We began with an antibody Fv against a lipoyl-binding domain-containing protein from Alphaproteobacteria. All structures and binding effects here were computed by a model, not measured.

The target: MPIEIIMPKVDMDMDSGKLIAWHVGEGGKVEKGAPLFDIETDKAAMEIEAEADGHVHHRVAEGTVVPIGQPVAWLYAEGEAVGPPPTAAPAGSAGRGPV

The starting design: VH: EVQLVESGGGLVQPGGSLRLSCAASGFTFSNYNMHWVRQAPGKGLEWVARIYIFYRKTRYADSVKGRFTISADTSKNTAYLQMNSLRAEDTAVYYCAREDYSFDSRRRSLAYWGQGTLVTVSS VL: DIQMTQSPSSLSASVGDRVTITCRASQDIFRLGKNRLAWYQQKPGKAPKLLIYWASTLQSGVPSRFSGSGSGTDFTLTISSLQPEDFATYYCQQYLRLPWTFGQGTKVEIK

This is the structural model for those sequences.
């Protein structure tokens, strides 16, 4: 199963962030610790690093405002089949209700 | 317009501590990233540390990790480098520099530098 | 880490000469249309001054006799007609990923 790449909470008052740039192309390979994407809030911009190795698929478009915890892409292991984007987060991960 | 002024350098014995300051003006301090870059006498440039000022997220060169701490005080528009357990190889001119990374710029280059402050670690 | 290697370590040249300095990265620093390479000039007792970013884009206020070229791992800084104020040490730098790393420098001296 691919790993969900989410909009991280980088500030206590943050509700959402804008994904302003990708550092890896659709389907591109990334290594843990490498730059993955930049985010922007109304306060400042920040670079987000990859948390694992893999191939990045189903990237949201640059300029998209994404709520905290929502996916911006999925990370696939080497050789893992890439299907359509996974659906919304499983019910137990707060697809509804408080986060 | 953008100005960075380092201070706090001096002579210190091995094992000692020193805090460098980088006073900033001419821009909205918390919107930017600050770096420390050092240069040993007669040698090249070495990146030391970076802080995303608003988010307080830090990264360090392996050579200083665990000994140096970068921080910022937004009320004073000042970045700091706390240097502990100093060694002779830490002798260098220390520059603060602002990364060209903001709402409208993703150049990531270091266009603005202070004048530097000398740290000498010697018995 | 990405190592940056400059060549030569030093050179002597006369005013009016064309000067080239090379820089090689230990890995490809091209990503999404941009080479993440900068060139700096440094004079004794002064902070480095940014000349070029994205390998070939001239920083505002920098004379047009400076130019940068190359892609991927191999880069060149060119001074088309050396001026008296250009005698300095030049550094390349990658800023693709931390730790950001610099070449060892190239000192340009008057012949």
């Amino acid at each position: 199963m691919p790993i969900e790449i989410i909009m991280p909470k980088v500030d206590m008052d943050m509700d959402s962030g804008k994904l302003i740039a990708w550092h890896v192309g659709e389907g591109g390979k990334v290594e843990k610790g490498a730059p993955l994407f930049d985010i922007e809030t109304d306060k400042a911009a920040m670079e987000i690093e990859a948390e694992a190795d893999g191939h990045v698929h189903h990237r949201v478009a640059e300029g998209t405002v994404v709520p905290i915890g929502q996916p911006v892409a999925w990370l696939y292991a080497e050789g893992e089949a890439v299907g359509p984007p996974p659906t919304a987060a499983p019910a137990g991960s707060a697809g509804r209700g408080p986060v | 317009e953008v100005q960075l002024v380092e201070s706090g350098g001096g002579l210190v014995q091995p094992g000692g501590s020193l805090r460098l300051s980088c006073a900033a003006s001419g821009f909205t301090f918390s919107n930017y990233n600050m770096h420390w870059v050092r240069q040993a006498p007669g040698k090249g440039l070495e990146w030391v540390a970076r802080i995303y000022i608003f988010y307080r997220k830090t990264r360090y060169a392996d050579s200083v990790k665990g000994r140096f701490t970068i921080s910022a005080d937004t009320s004073k528009n000042t970045a700091y480098l706390q240097m502990n357990s100093l060694r002779a190889e830490d002798t260098a001119v220390y520059y603060c520099a602002r990364e060209d990374y903001s709402f409208d710029s993703r150049r990531r280059s270091l266009a603005y530098w202070g004048q530097g402050t000398l740290v000498t670690v010697s018995s | 880490d990405i190592q940056m290697t400059q060549s030569p370590s030093s050179l002597s040249a006369s005013v009016g000469d064309r000067v080239t300095i090379t820089c090689r990265a230990s890995q490809d620093i091209f990503r999404l249309g941009k080479n993440r390479l900068a060139w700096y000039q440094q004079k004794p007792g002064k902070a480095p001054k940014l000349l070029i970013y994205w390998a070939s884009t001239l920083q505002s206020g920098v004379p047009s006799r400076f130019s940068g070229s190359g892609s991927g791992t191999d880069f060149t800084l060119t001074i088309s007609s050396l001026q008296p104020e250009d005698f300095a040490t030049y550094y390349c730098q990658q800023y693709l990923r931390l730790p950001w790393t610099f070449g060892q420098g190239t000192k340009v001296e008057i012949k």

Numbering runs sequentially along each chain. H: and L: mark the antibody's heavy and light chains, and unprefixed residues belong to the target.

At the centre, the heavy-chain aromatics H:Y52, H:F54, H:Y55, H:Y101 and H:F103 gathered around the target's loop and strand from K43 to E47. Around them, H:R59, H:R108 and L:R97 formed salt bridges with E49, E47 and E31, respectively, while CDR-L1 rested against H23. This was our first running best.

## Mutant 1

We started with H:Y55D, H:R59G, H:Y101R and H:R108D, together predicted to be far worse than the running best. These CDR-H2 and CDR-H3 mutations removed two rings from A45 and M46, along with the arginines paired with E49 and E47. No reliable pose emerged, but the new aspartates plausibly repelled this acidic surface.

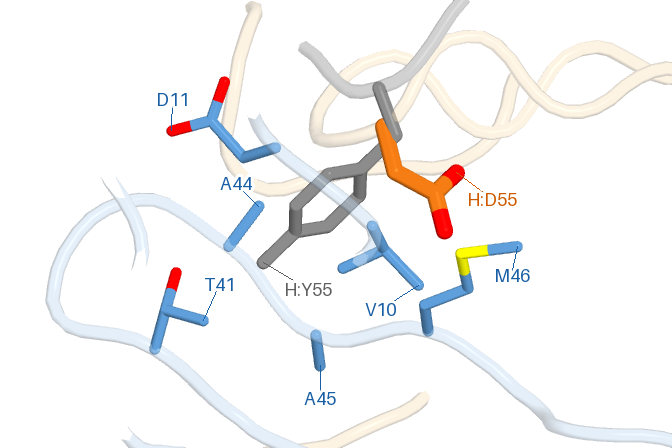
H:Y55D is overlaid on the earlier pose near V10, T41 and M46, with the old side chain gray, the new orange and target residues blue. Only one of the repeated predictions is pictured each time, with dashes for its possible hydrogen bonds; a bond that most other predictions lack is treated as absent in the text.

## Mutant 2

From what the model said, H:N31Q with H:Y52H likely diminished binding. H:N31, in CDR-H1, had only grazed K43 and A44, whereas H:Y52 had lain against M46 and hydrogen-bonded to the E47 backbone. Histidine may have been too short for that role, though the mutant's placement was uncertain.

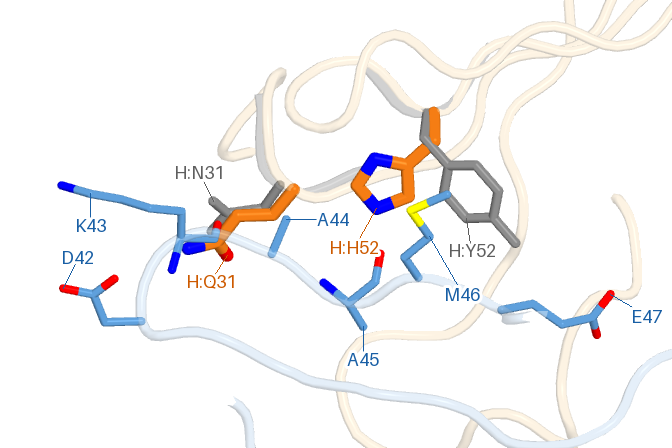
H:Y52H and H:N31Q are superimposed on the earlier pose along D42 to E47.

## Mutant 3

With H:Y55F and H:F103R, predicted engagement of the target intensified. H:F55 gave up hydrogen bonds to T41 and the A44 backbone but stayed nestled among V10, A44, A45 and M46, a patch suited to a nonpolar ring. In CDR-H3, H:R103 kept the old phenylalanine's contacts, adding a salt bridge with E40 and hydrogen bonds to the T41 and D42 backbone. Either mutation could have driven the gain, and both entered the running best.

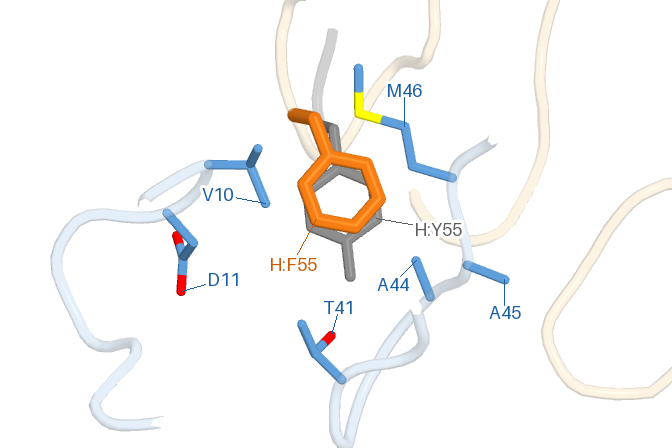
H:Y55F is shown among V10, T41, A44 and M46.

## Mutant 4

For H:S30G, H:Y52L, H:F55M and L:L32Y, the computed effect on binding was strongly unfavorable. H:S30 had been marginal and L:L32 had touched H23, while both CDR-H2 rings had pressed on M46. The model could not place this mutant convincingly, so losing those rings was only a likely cause.

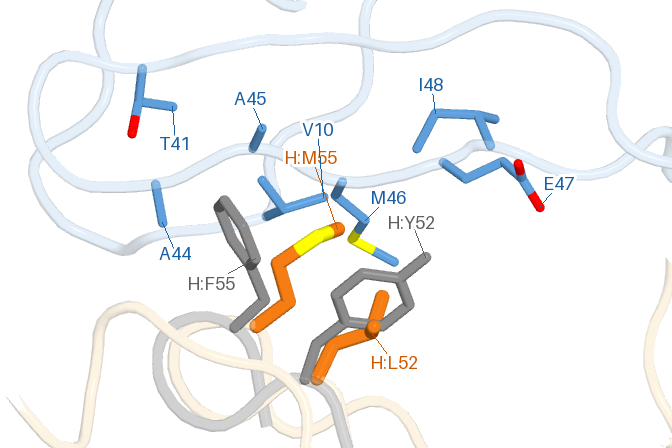
H:F55M and H:Y52L are laid onto the earlier pose beside V10, M46 and E47.

## Mutant 5

After H:F55L, H:R103D, H:R108H and L:L98V, predicted affinity was sharply reduced, and no dependable pose remained. L:L98, in CDR-L3, had scarcely reached E49. The likelier problems were a smaller side chain at the V10 patch, an acid where arginine had met E40, and a mostly neutral histidine where arginine had met E47.

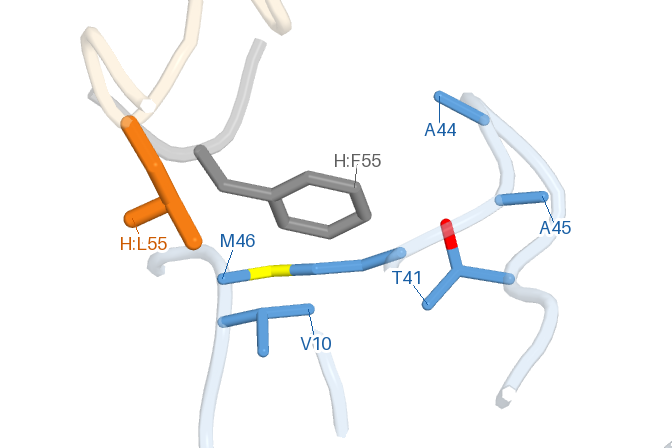
H:F55L appears with V10, A45 and M46.

## Mutant 6

Compared with the running best, H:Y52H plus H:R103S was modelled as far worse, with no trustworthy structure. Serine lacked the charge and reach that arginine had brought to E40 and the adjoining loop. That probably mattered, although the tyrosine bonded to the E47 backbone was also gone.

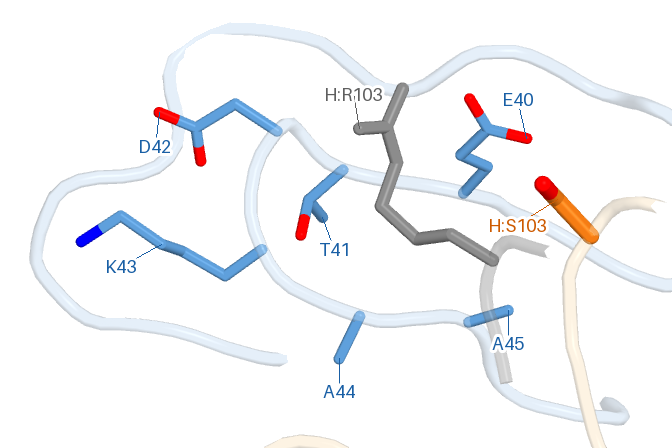
H:R103S is set on the earlier pose beside E40 to A45.

## Mutant 7

With H:R50N, H:R106L, H:R108L and L:R97T, modelled engagement waned steeply. H:R50 had made no lasting contact, but H:R106 had leaned on I20, and the other two had paired with E47 and E31. The new pose was unresolved, but shedding so much positive charge presumably suited the acidic target poorly.

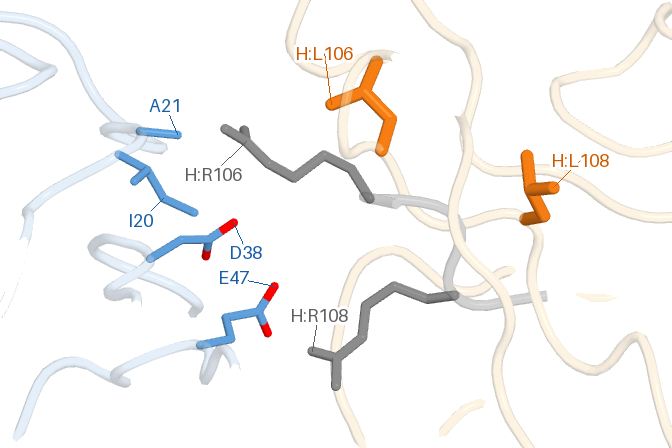
H:R106L and H:R108L are overlaid on the earlier pose near I20, D38 and E47.

## Mutant 8

The predicted effect of H:R108F with L:R97K was highly unfavorable. Phenylalanine could not replace the salt bridge to E47. Lysine kept the charge that had met E31, but lacked arginine's broad hydrogen-bonding tip. With two mutations and no settled pose, we could not divide the blame.

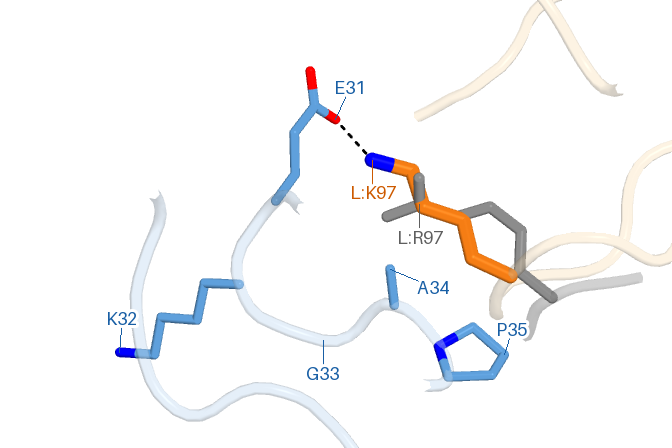
L:R97K is shown beside E31 to P35.

## Mutant 9

Expected affinity after H:Y101T and H:R103D dropped greatly. Threonine removed the CDR-H3 ring that had covered D38, A45 and M46, and aspartate again reversed the charge facing E40. Both looked like reasonable explanations, although the model found no convincing arrangement.

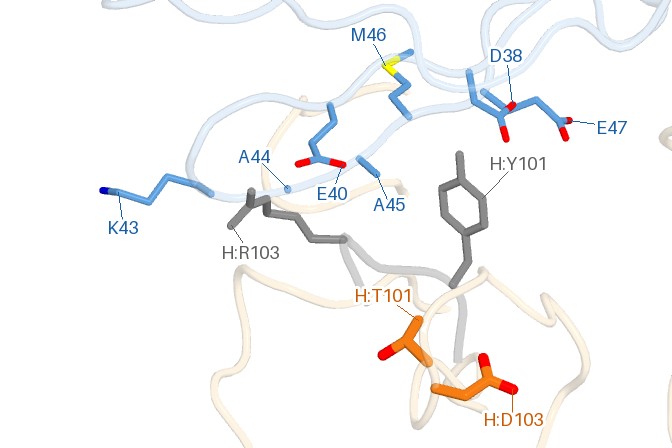
H:R103D and H:Y101T are superimposed on the earlier pose near D38, E40 and M46.

## Mutant 10

Next came H:I53V, H:F54H, H:Y101F and L:L32P, predicted to be better than the running best. H:V53, like the isoleucine before it, made no consistent contact. H:H54 retained the old ring's packing and added a hydrogen bond to D11. H:F101 lost its hydrogen bond to D38 but still covered D38, A45 and M46, suggesting that the ring mattered more than the hydroxyl.

In CDR-L1, L:P32 reached V24 as well as H23. Nearby, L:R31 lost its packing against H23, while L:R36 gained a hydrogen bond there and a salt bridge with E47, perhaps because proline reshaped the loop. All four mutations were carried forward.

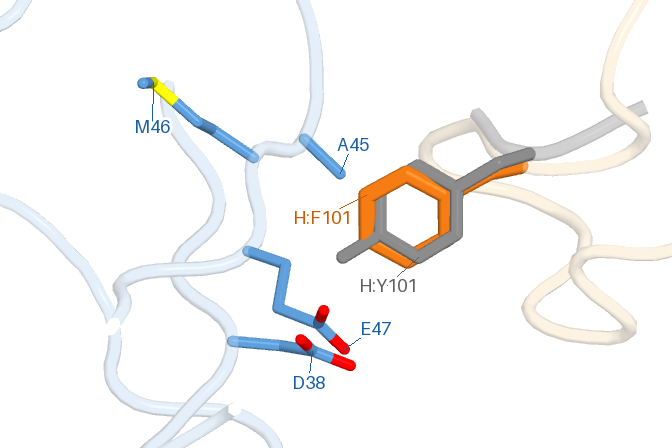
H:Y101F appears alongside D38, A45, M46 and E47.

## Mutant 11

According to the model, H:R59K, L:P32W, L:R36T and L:L98H likely weakened binding severely. Lysine preserved the E49 salt bridge, and L:H98 stayed peripheral. The trouble seemed to lie in CDR-L1, where tryptophan lost V24 and the short threonine gave up arginine's contacts with H23, P35 and E47.

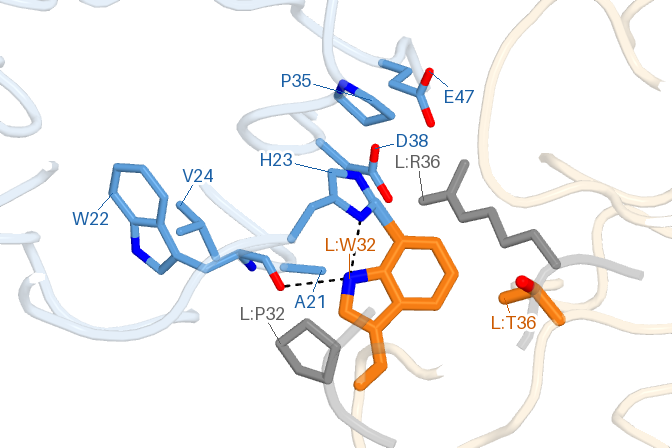
L:P32W and L:R36T are shown with H23, V24, P35 and E47.

## Mutant 12

With H:F55A and H:R59L, computed engagement waned. Alanine reached only V10 and M46 of the broad patch the ring had covered, and leucine abandoned the E49 salt bridge. Neighbouring H:H54 also lost its bond to D11. A new hydrogen bond from H:N31 to the K43 backbone apparently did not compensate.

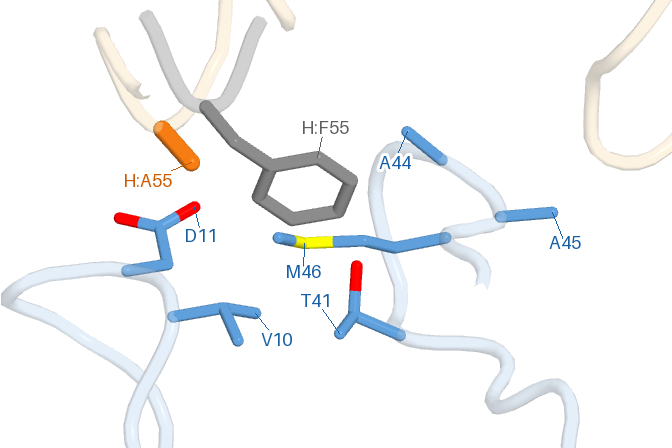
H:F55A is drawn among V10, D11, T41 and M46.

## Mutant 13

For H:F101D with L:L96F, the modelled effect on binding was very unfavorable. Aspartate held none of the ring's contacts with D38, A45 and M46, plausibly because it was small and repelled by D38. In CDR-L3, phenylalanine merely brushed P35, where leucine had packed, and L:R36 lost its bond to H23 as well.

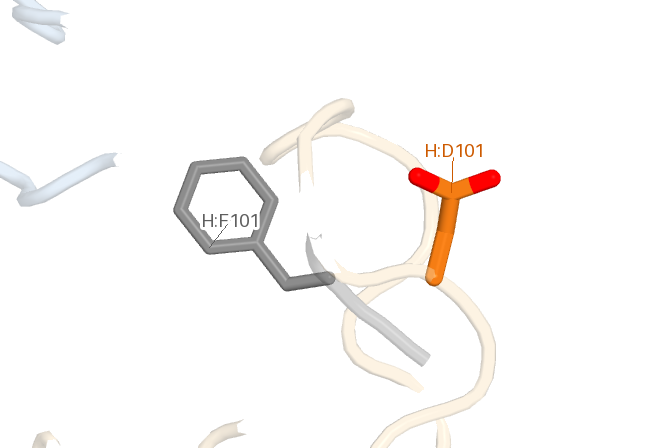
H:F101D is shown with the old binder laid onto the new pose.

## Mutant 14

After H:F55Y and L:P32L, both returns to starting residues, predicted affinity was greatly reduced. Tyrosine regained its hydrogen bonds to T41 and the A44 backbone, so its contacts did not explain the drop. Leucine traded V24 for W22, L:R36 lost its bonds to H23 and E47, and L:L96 slipped from P35. This hinted that proline had supported the wider light-chain interface, although neither mutation was tested alone.

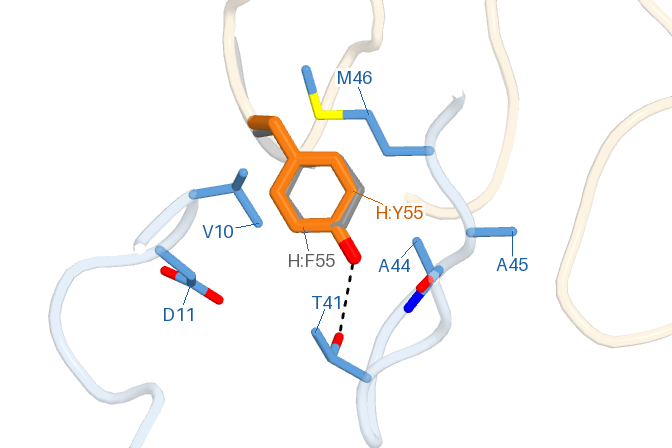
H:F55Y appears beside V10, T41, A44 and M46.

## Mutant 15

Against the running best, H:N31D with L:L96Y was computed to be better. The larger L:Y96 spanned A34 as well as P35. H:D31 only skimmed K43, though its charge may have complemented that lysine. Elsewhere, L:R31 packed against H23 and bonded to its backbone, while H:R103 lost its E40 salt bridge and exchanged a backbone bond at T41 for one at K43. These mixed shifts singled out no cause, and both mutations joined the running best.

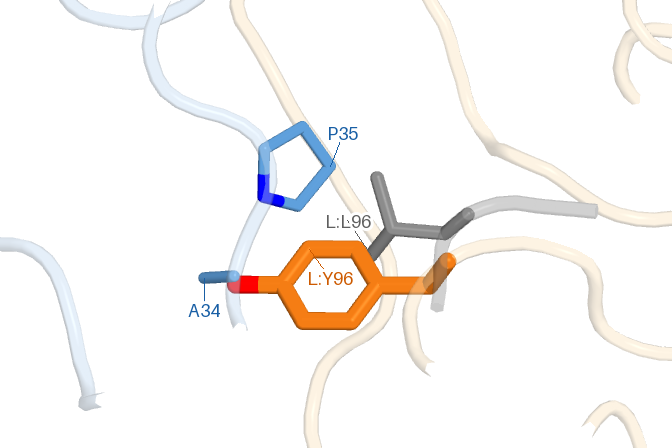
L:L96Y is shown next to A34 and P35.

## Mutant 16

From what the model said, H:F55Y, H:F101R, H:R103K and L:Y96F likely diminished binding a great deal. H:Y55 and L:F96 still met their patches, but neither H:R101 nor H:K103 held a stable contact, and H:R106 left I20. CDR-H3 had apparently lost much of its hold, suggesting that positive charge alone was not enough.

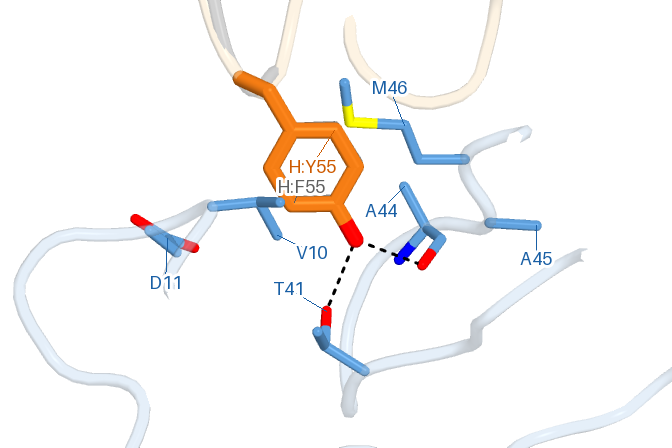
H:F55Y is drawn with D11, T41, A44 and M46.

## What the target favored

The overall best was mutant 15: VH: EVQLVESGGGLVQPGGSLRLSCAASGFTFSDYNMHWVRQAPGKGLEWVARIYVHFRKTRYADSVKGRFTISADTSKNTAYLQMNSLRAEDTAVYYCAREDFSRDSRRRSLAYWGQGTLVTVSS VL: DIQMTQSPSSLSASVGDRVTITCRASQDIFRPGKNRLAWYQQKPGKAPKLLIYWASTLQSGVPSRFSGSGSGTDFTLTISSLQPEDFATYYCQQYYRLPWTFGQGTKVEIK

It carried H:N31D, H:I53V, H:F54H, H:Y55F, H:Y101F, H:F103R, L:L32P and L:L96Y. It was predicted to bind far better than the starting design, with moderate confidence in its modelled interface.

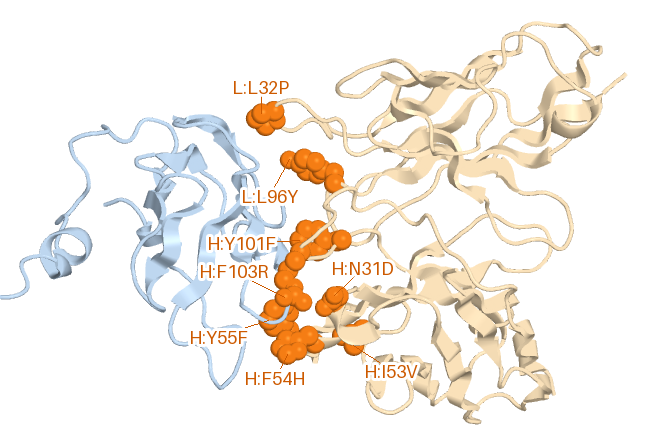
The whole final complex shows the target in pale blue and the binder in pale orange, with side chains that differ from the start as orange spheres.

Because mutations always came in groups, the lessons for single positions remained inferences. The predictions favored an aromatic core around A45 and M46, made of H:Y52, H:F55 and H:F101, with no hydroxyl needed on the latter two. Beside it, they favored H:H54 as a hydrogen-bonding partner for D11, and the long H:R103 reaching the backbone around D42 and K43.

At the rim, they favored positive side chains facing acids: H:R108 and L:R36 at E47, H:R106 at D38, and H:R59 at E49. The light chain did best with L:P32 against H23 and V24, L:Y96 over A34 and P35, and L:R97 along the K32 backbone. The predictions argued against replacing the core rings with small or charged residues, stripping away the interface arginines, and putting acids opposite D38, E40 or E47.